# Minibinder design against a (S)-ureidoglycine aminohydrolase cupin domain-containing protein

The target was a (S)-ureidoglycine aminohydrolase cupin domain-containing protein from Pseudomonadota, or possibly one domain of it.

Target sequence: MISGDPKFRTWNVEEREGGLYAGIWESTPGKWRIVYDEWEFCHIVSGVSVVTEDGGQARTVKAGDSFVLRPGFKGSWEVLETTRKEYVIKL

Starting minibinder: SAKRYLLAIYARDGKLKLEVVDRDDYDKAFKKLIKAEGPKELEFFPFDPDDPDDLLEILKSVQ

Predicted complex (target, then binder):
């Protein structure tokens, strides 16, 4: 954990063979490292977060934004305002 | 200041499970635990194992 004391909540709504998961995730403010060996589609329902790749640019994501995190991504996720996201993860 | 651990709370086979996780391992722990069968609520709370009130407060907050 880089900063803060975030609380995390997840509703894992769907699971399919081969490591496919879909659901809803929420976090209160904080910042932590993320390392992806998986593929994840993200849709931000509410809040403000900043996703930063090591050696790269920071991206602010807000309600209505969609993006993908791919295998090989290393960086950080920072929640500035409590963020709720819908996801599809392929492990 | 910042708490060193997270307490993970989730249900498996109709039983409540509690797991202490290093806060630096949140990302890995989340990805491991979402494999729980069925629609599951999975929560992580900042947690200090040396503060007995911390566990009690977390347990009051879950339903």
């Amino acid at each position: 954990m880089i900063s803060g004391d975030p609380k995390f909540r997840t509703w894992n709504v769907e699971e399919r063979e081969g490591g496919l998961y879909a659901g809803i995730w929420e976090s209160t403010p904080g910042k932590w490292r993320i390392v992806y060996d998986e593929w994840e589609f993200c849709h931000i329902v509410s809040g403000v977060s900043v996703v930063t790749e090591d050696g790269g640019q920071a991206r602010t994501v807000k309600a209505g934004d969609s993006f993908v995190l791919r295998p090989g991504f290393k960086g950080s996720w920072e929640v500035l305002e409590t963020t709720r996201k819908e996801y599809v993860i392929k492990l | 200041s910042a708490k060193r651990y997270l307490l993970a709370i989730y249900a498996r086979d109709g039983k409540l499970k509690l797991e202490v996780v290093d806060r630096d391992d949140y990302d890995k722990a989340f990805k491991k635990l979402i494999k729980a069968e069925g629609p599951k609520e999975l929560e992580f709370f900042p947690f200090d194992p040396d503060d007995p009130d911390d566990l009690l407060e977390i347990l009051k907050s879950v339903q």

All structures and binding effects described here were predicted by computation, and none was measured.

## Trial 1: E41L

E41, on the binder's third strand, formed a salt bridge with target R9 and rested against target W11. Replacing it with leucine was predicted to be harmless but no real improvement, so the starting design remained the current lead. L41 lay against both target residues, and this nonpolar contact may have made up for the lost charge pair.

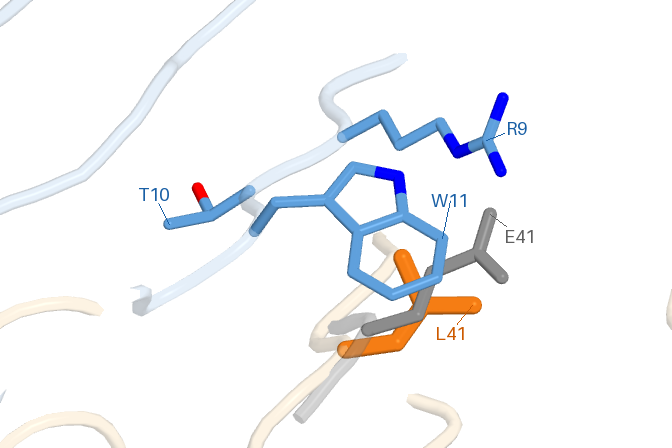
E41L, with the old side chain in gray, the new one in orange and target R9, T10 and W11 in blue. In every panel, a dashed line is a polar contact in that particular model; the discussion ignores those that don't recur across predictions.

## Trial 2: R23Y+F30Q+I34F+P46H

Binder loop residue R23 paired with target D5 and hydrogen-bonded to the backbone of target M1 and G4. In the binder's first helix, F30 touched target T10 and W25, and the I34 backbone bonded to target N12. Binder P46 met target D5, P6 and K7. Substituting all four brought a large predicted loss. The binder could no longer be placed reliably, leaving no contacts to interpret and no way to blame one substitution.

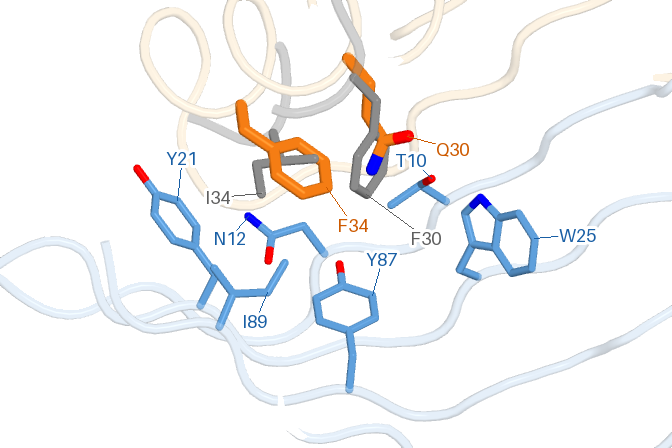
I34F and F30Q with target T10, N12, Y21, W25, Y87 and I89.

## Trial 3: K3Q+Y26W+F30V+A36S

Binder Y26 sat against target F8 and W32 and hydrogen-bonded to target W25, near where binder F30 met target T10 and W25. The binder's K3 backbone bonded to target D5, and its A36 grazed target E15. Predicted affinity fell sharply. W26 kept the aromatic neighbors without the hydrogen bond, V30 and Q3 hardly reached the target, and S36 made no lasting contact. Binder D27 also let go of target I34 and V35. A poorly seated helix was a plausible cause, though the four effects could not be separated.

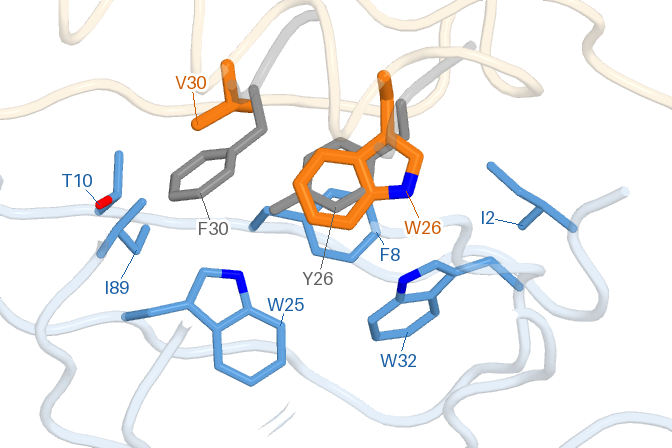
Y26W and F30V with target F8, T10, W25 and W32.

## Trial 4: D27M

D27, in the binder's first helix, touched target I34 and hydrogen-bonded to the backbone of target V35. Methionine here was predicted to be harmful. It reached target I34 and Y36 but made no hydrogen bond, and binder F30 shifted from target W25 to I89. The added nonpolar contact apparently did not replace a well-placed polar one.

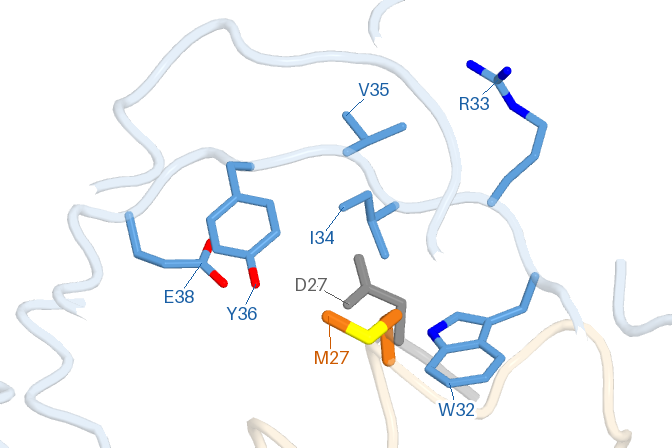
D27M with target I34, V35, Y36 and E38.

## Trial 5: I34L

Binder I34, farther along that helix, engaged target N12 through a backbone hydrogen bond. With leucine, predicted affinity was essentially unchanged, and the substitution was not kept. L34 leaned on target N12 and Y21, while binder K35 lost its contact with Y21, so the changes may have canceled out.

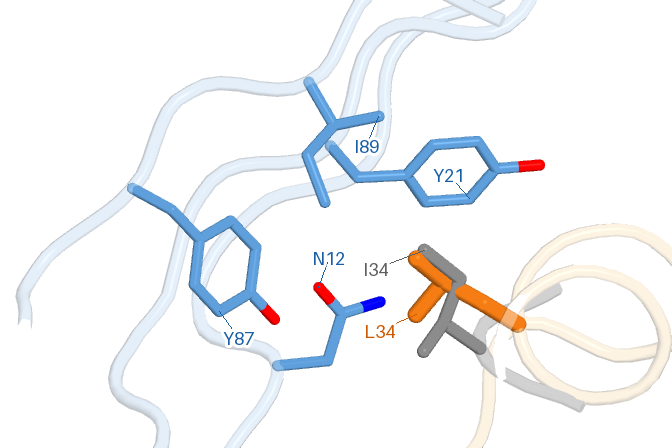
I34L with target N12, Y21, Y87 and I89.

## Trial 6: K40M

K40, on the binder's third strand, paired backbone to backbone with target N12. Methionine gave a predicted loss. The backbone bond survived, and elsewhere binder R23 merely moved from target M1 to I2, so the contacts did not explain the result.

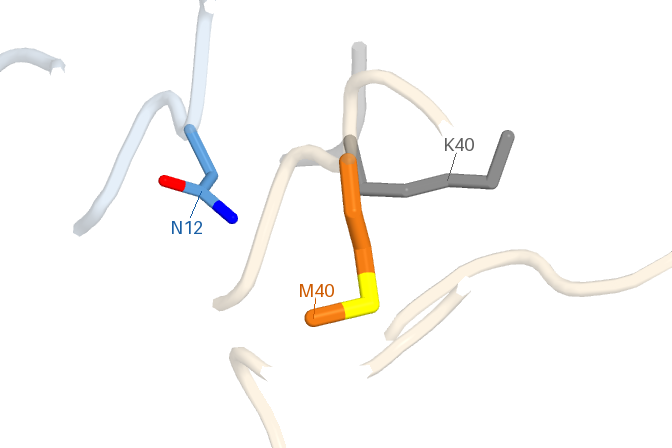
K40M with target N12.

## Trial 7: Y26L

The ring of binder Y26 lay against target F8 and W32, with a hydrogen bond to target W25. Leucine was predicted to be very harmful, and no dependable bound structure emerged. Leucine has neither a flat ring nor a hydroxyl, and this aromatic patch probably favored having both. That reading also fitted trial 3, where tryptophan kept the ring contacts but lost the bond.

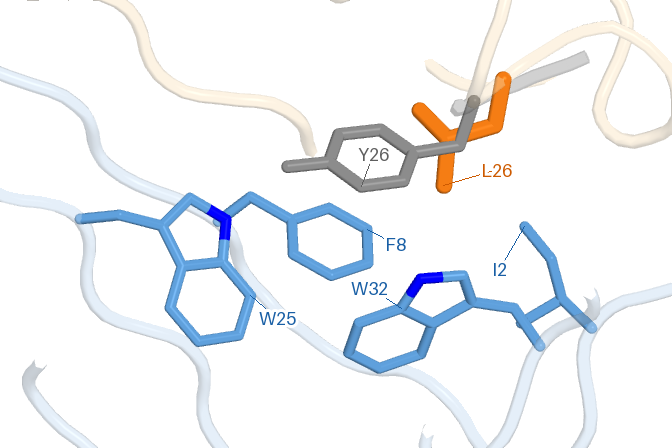
Y26L with target I2, F8, W25 and W32.

## Trial 8: I34F

Binder I34, whose backbone bonded to target N12, became phenylalanine without the other substitutions of trial 2. Predicted affinity fell. The ring spread across target T10, N12, Y21, Y87 and I89, while the backbone bond and the contact of binder K35 with target Y21 disappeared. Leucine had given up the same interactions at no cost, which suggested that the ring was too bulky or rigid to fit comfortably.

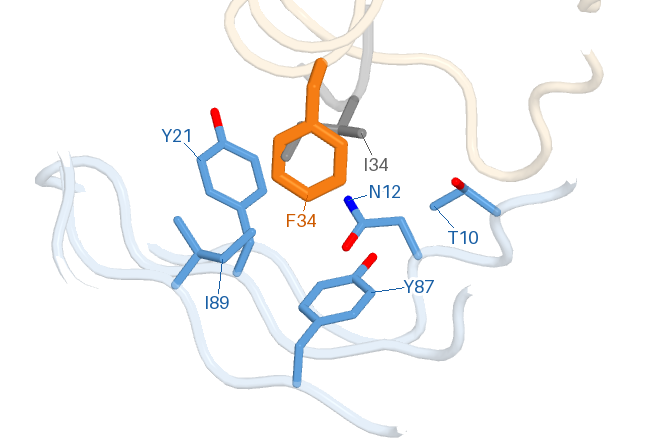
I34F with target T10, N12, Y21, Y87 and I89.

## Trial 9: A2M+R4K+G38S+E43Y

In the binder's loops, A2 brushed target G4 and D5, R4 had no stable partner, and G38 just reached target N12. Binder E43, on the third strand, formed salt bridges with target K7 and R9. Together the substitutions gave a predicted gain, and this design became the current lead.

S38 hydrogen-bonded to target E15, and Y43 lay against target R9, as aromatic rings often do with arginine. Binder M2 and K4 made no lasting contact, but nearby Y5 now touched target I2 and bonded to the backbone of target P6. Any of these changes could have contributed, since none was tested alone.

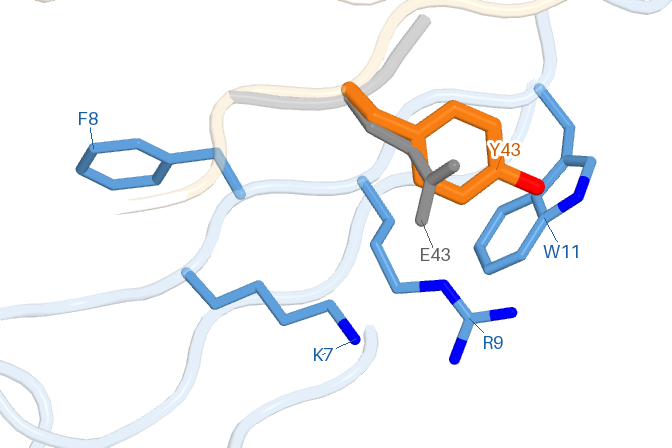
E43Y with target K7, F8, R9 and W11.

## Trial 10: F44L

F44, on the binder's third strand, both paired with the backbone of target F8 and pressed against that residue. Leucine caused a steep fall in predicted affinity, and the binder's position became uncertain. The shorter, branched side chain may have been unable to support the strand pairing as the ring had.

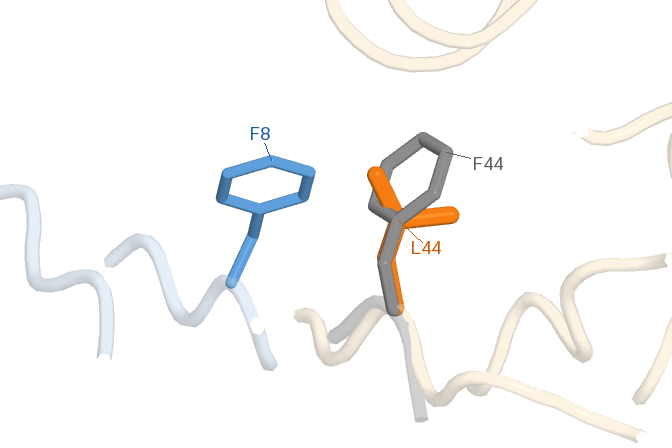
F44L with target F8.

## Trial 11: R23A

In the current lead, binder R23 formed a salt bridge with target D5, lay along target I2 and bonded to the backbone of target I2 and G4. Trimming it to alanine was predicted to be harmful. A23 only skimmed I2, and binder D27 lost its bond to target V35. Binder D24 picked up bonds to target M1 and I2, but these seemingly could not replace the reach and charge of arginine.

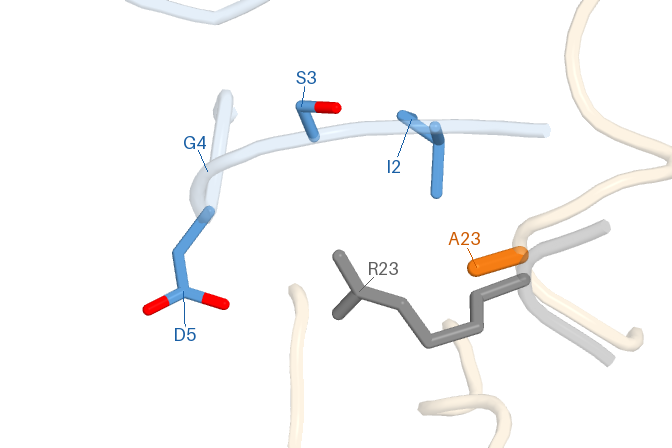
R23A with target I2, S3, G4 and D5.

## Trial 12: D25G

Binder D25, just ahead of the first helix, made only glancing contact with target M1. Glycine produced a large predicted loss. G25 had no stable partner, while binder R12 and F45 gained contacts with target E15 and R9, respectively, so the interface offered little explanation. Aspartate often caps the start of a helix, and flexible glycine may have loosened the segment carrying binder Y26 and D27.

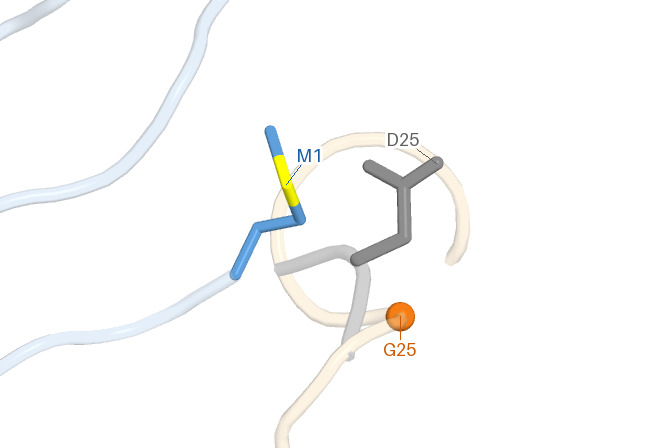
D25G with target M1.

## Trial 13: Y5E+D27E+E41L+F45L

Binder Y5 touched target I2 and F8 and bonded to target P6, while binder D27 held target I34 and V35. The binder's E41 and F45 rested on target W11 and K7, respectively. Predicted affinity fell with this set. L41 and L45 kept those partners, and E5 left the interface. E27 traded the V35 bond for one to target W32 and came near the like charge of target E38. That shift may have hurt, since D27M had also lost the V35 bond, but it was not isolated.

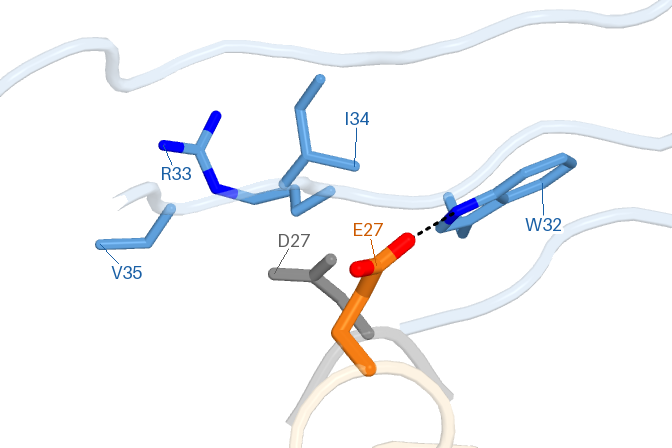
D27E with target W32, R33, I34 and V35.

## Trial 14: F44Q

Binder F44, the strand partner of target F8, was this time changed to glutamine. The result was a predicted loss, though a smaller one than with leucine. Q44 retained the backbone bond and its contact with F8, but binder Y26 lost its bond to target W25 and binder D27 parted from target I34. Because polar glutamine fared better than leucine, shape probably mattered more here than hydrophobicity alone.

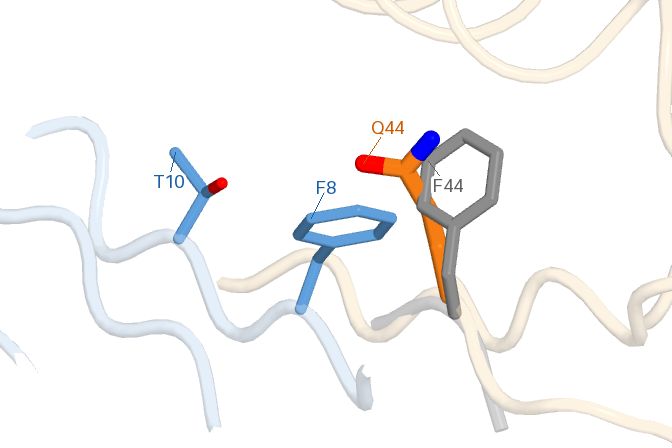
F44Q with target F8 and T10.

## Trial 15: I34L

The substitution from trial 5 was repeated on the current lead, where binder I34 now rested on target Y21. It was predicted to be helpful and was carried forward. L34 touched the same tyrosine, and the only other change brought binder D27 near the like-charged target E38, so the contacts did not account for the gain. Leucine generally suits helices better than isoleucine, but the differing outcomes suggested that any benefit depended on the surrounding sequence.

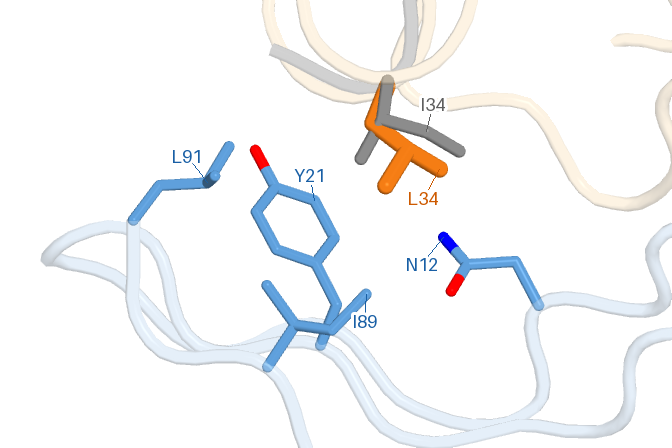
I34L with target N12, Y21, I89 and L91.

## Trial 16: Y5K+R23V+F30R+K31G

Binder Y5 and R23 between them contacted target I2, G4, D5, P6 and F8, and binder F30 touched target T10. Binder K31 formed a salt bridge with target E38, bonded to the backbone of target V35 and lay against target L91. The combination was predicted to be very harmful. K5 had no stable partner, V23 kept only a contact with target I2, R30 hydrogen-bonded to target T10, and G31 scarcely reached target L91. Losing the charge pairs and backbone bonds at both 23 and 31 was a likely contributor.

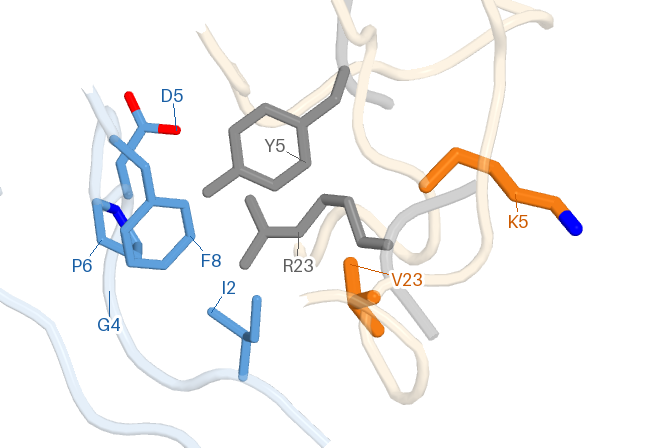
R23V and Y5K with target I2, G4, D5, P6 and F8.

## Trial 17: Y5K

Y5, on the binder's first strand, lay against target I2 and F8 and bonded to the backbone of target P6. With lysine as the only substitution, predicted affinity rose, making this design the current lead. K5 itself held no lasting contact, and several hydrogen bonds elsewhere were lost. However, binder F30 reached target I89, binder F45 reached target R9, and the binder's K3 backbone bonded to target D5. Removing the ring may have let the binder settle better. The result also pointed to the other three substitutions as the source of the loss in trial 16.

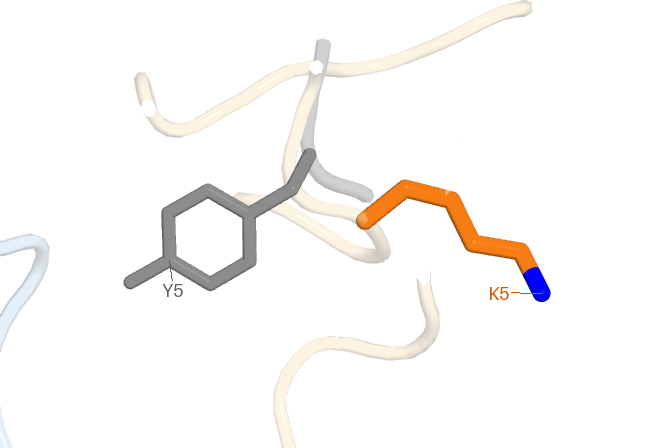
Y5K, with the old binder laid onto the new pose and no target residue near enough to draw.

## Trial 18: L6I

L6, also on the binder's first strand, touched target M1. Its isomer isoleucine brought a large predicted loss and was not kept. I6 no longer held the target, although that seemed too little to explain the size of the effect. Branching closer to the backbone may have disturbed the binder's own packing.

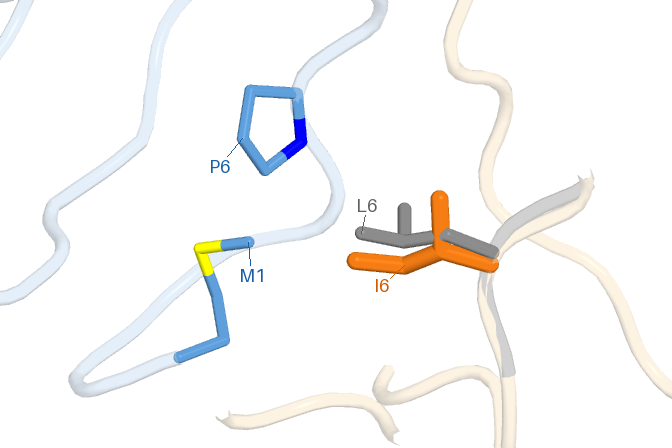
L6I with target M1 and P6.

## The resulting design

The best design came from trial 17 and carried A2M+R4K+Y5K+I34L+G38S+E43Y. It showed a large predicted gain over the start, and its interface was modeled with confidence.

Final sequence: SMKKKLLAIYARDGKLKLEVVDRDDYDKAFKKLLKAESPKELYFFPFDPDDPDDLLEILKSVQ

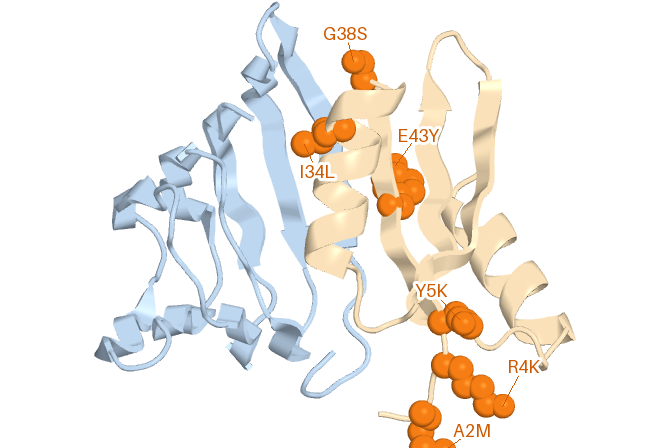
The whole final complex, with the target in pale blue, the binder in pale orange and the side chains that differ from the start as orange spheres.

## What this target wants from a binder

The predictions favored a strand and a helix working together. Binder positions 40, 42 and 44 paired with the backbone of target N12, T10 and F8. Along that strand, phenylalanine was preferred at 44 and lysine over methionine at 40, while 41 accepted glutamate or leucine. Tyrosine at 43 against target R9 and serine at 38 against target E15 were favored only as part of a group.

On the helix, the predictions favored tyrosine at 26 among target F8, W25 and W32, aspartate at 27 by the target V35 backbone, and a medium-sized aliphatic residue at 34 against target Y21, with leucine best in the later background. Phenylalanine at 30 and lysine at 31, the partner of target E38, also appeared worth keeping, though they were changed only in combinations. In the preceding loop, arginine at 23 suited target D5 and the nearby backbone.

The predictions argued against removing the rings at binder positions 26 and 44, adding one at 34, or shortening R23. They also disfavored glycine at 25 and isoleucine at 6, despite the little contact those positions made. More contact was not a reliable guide: phenylalanine at 34 touched more of the target and lowered predicted affinity, whereas lysine at 5 touched less and raised it.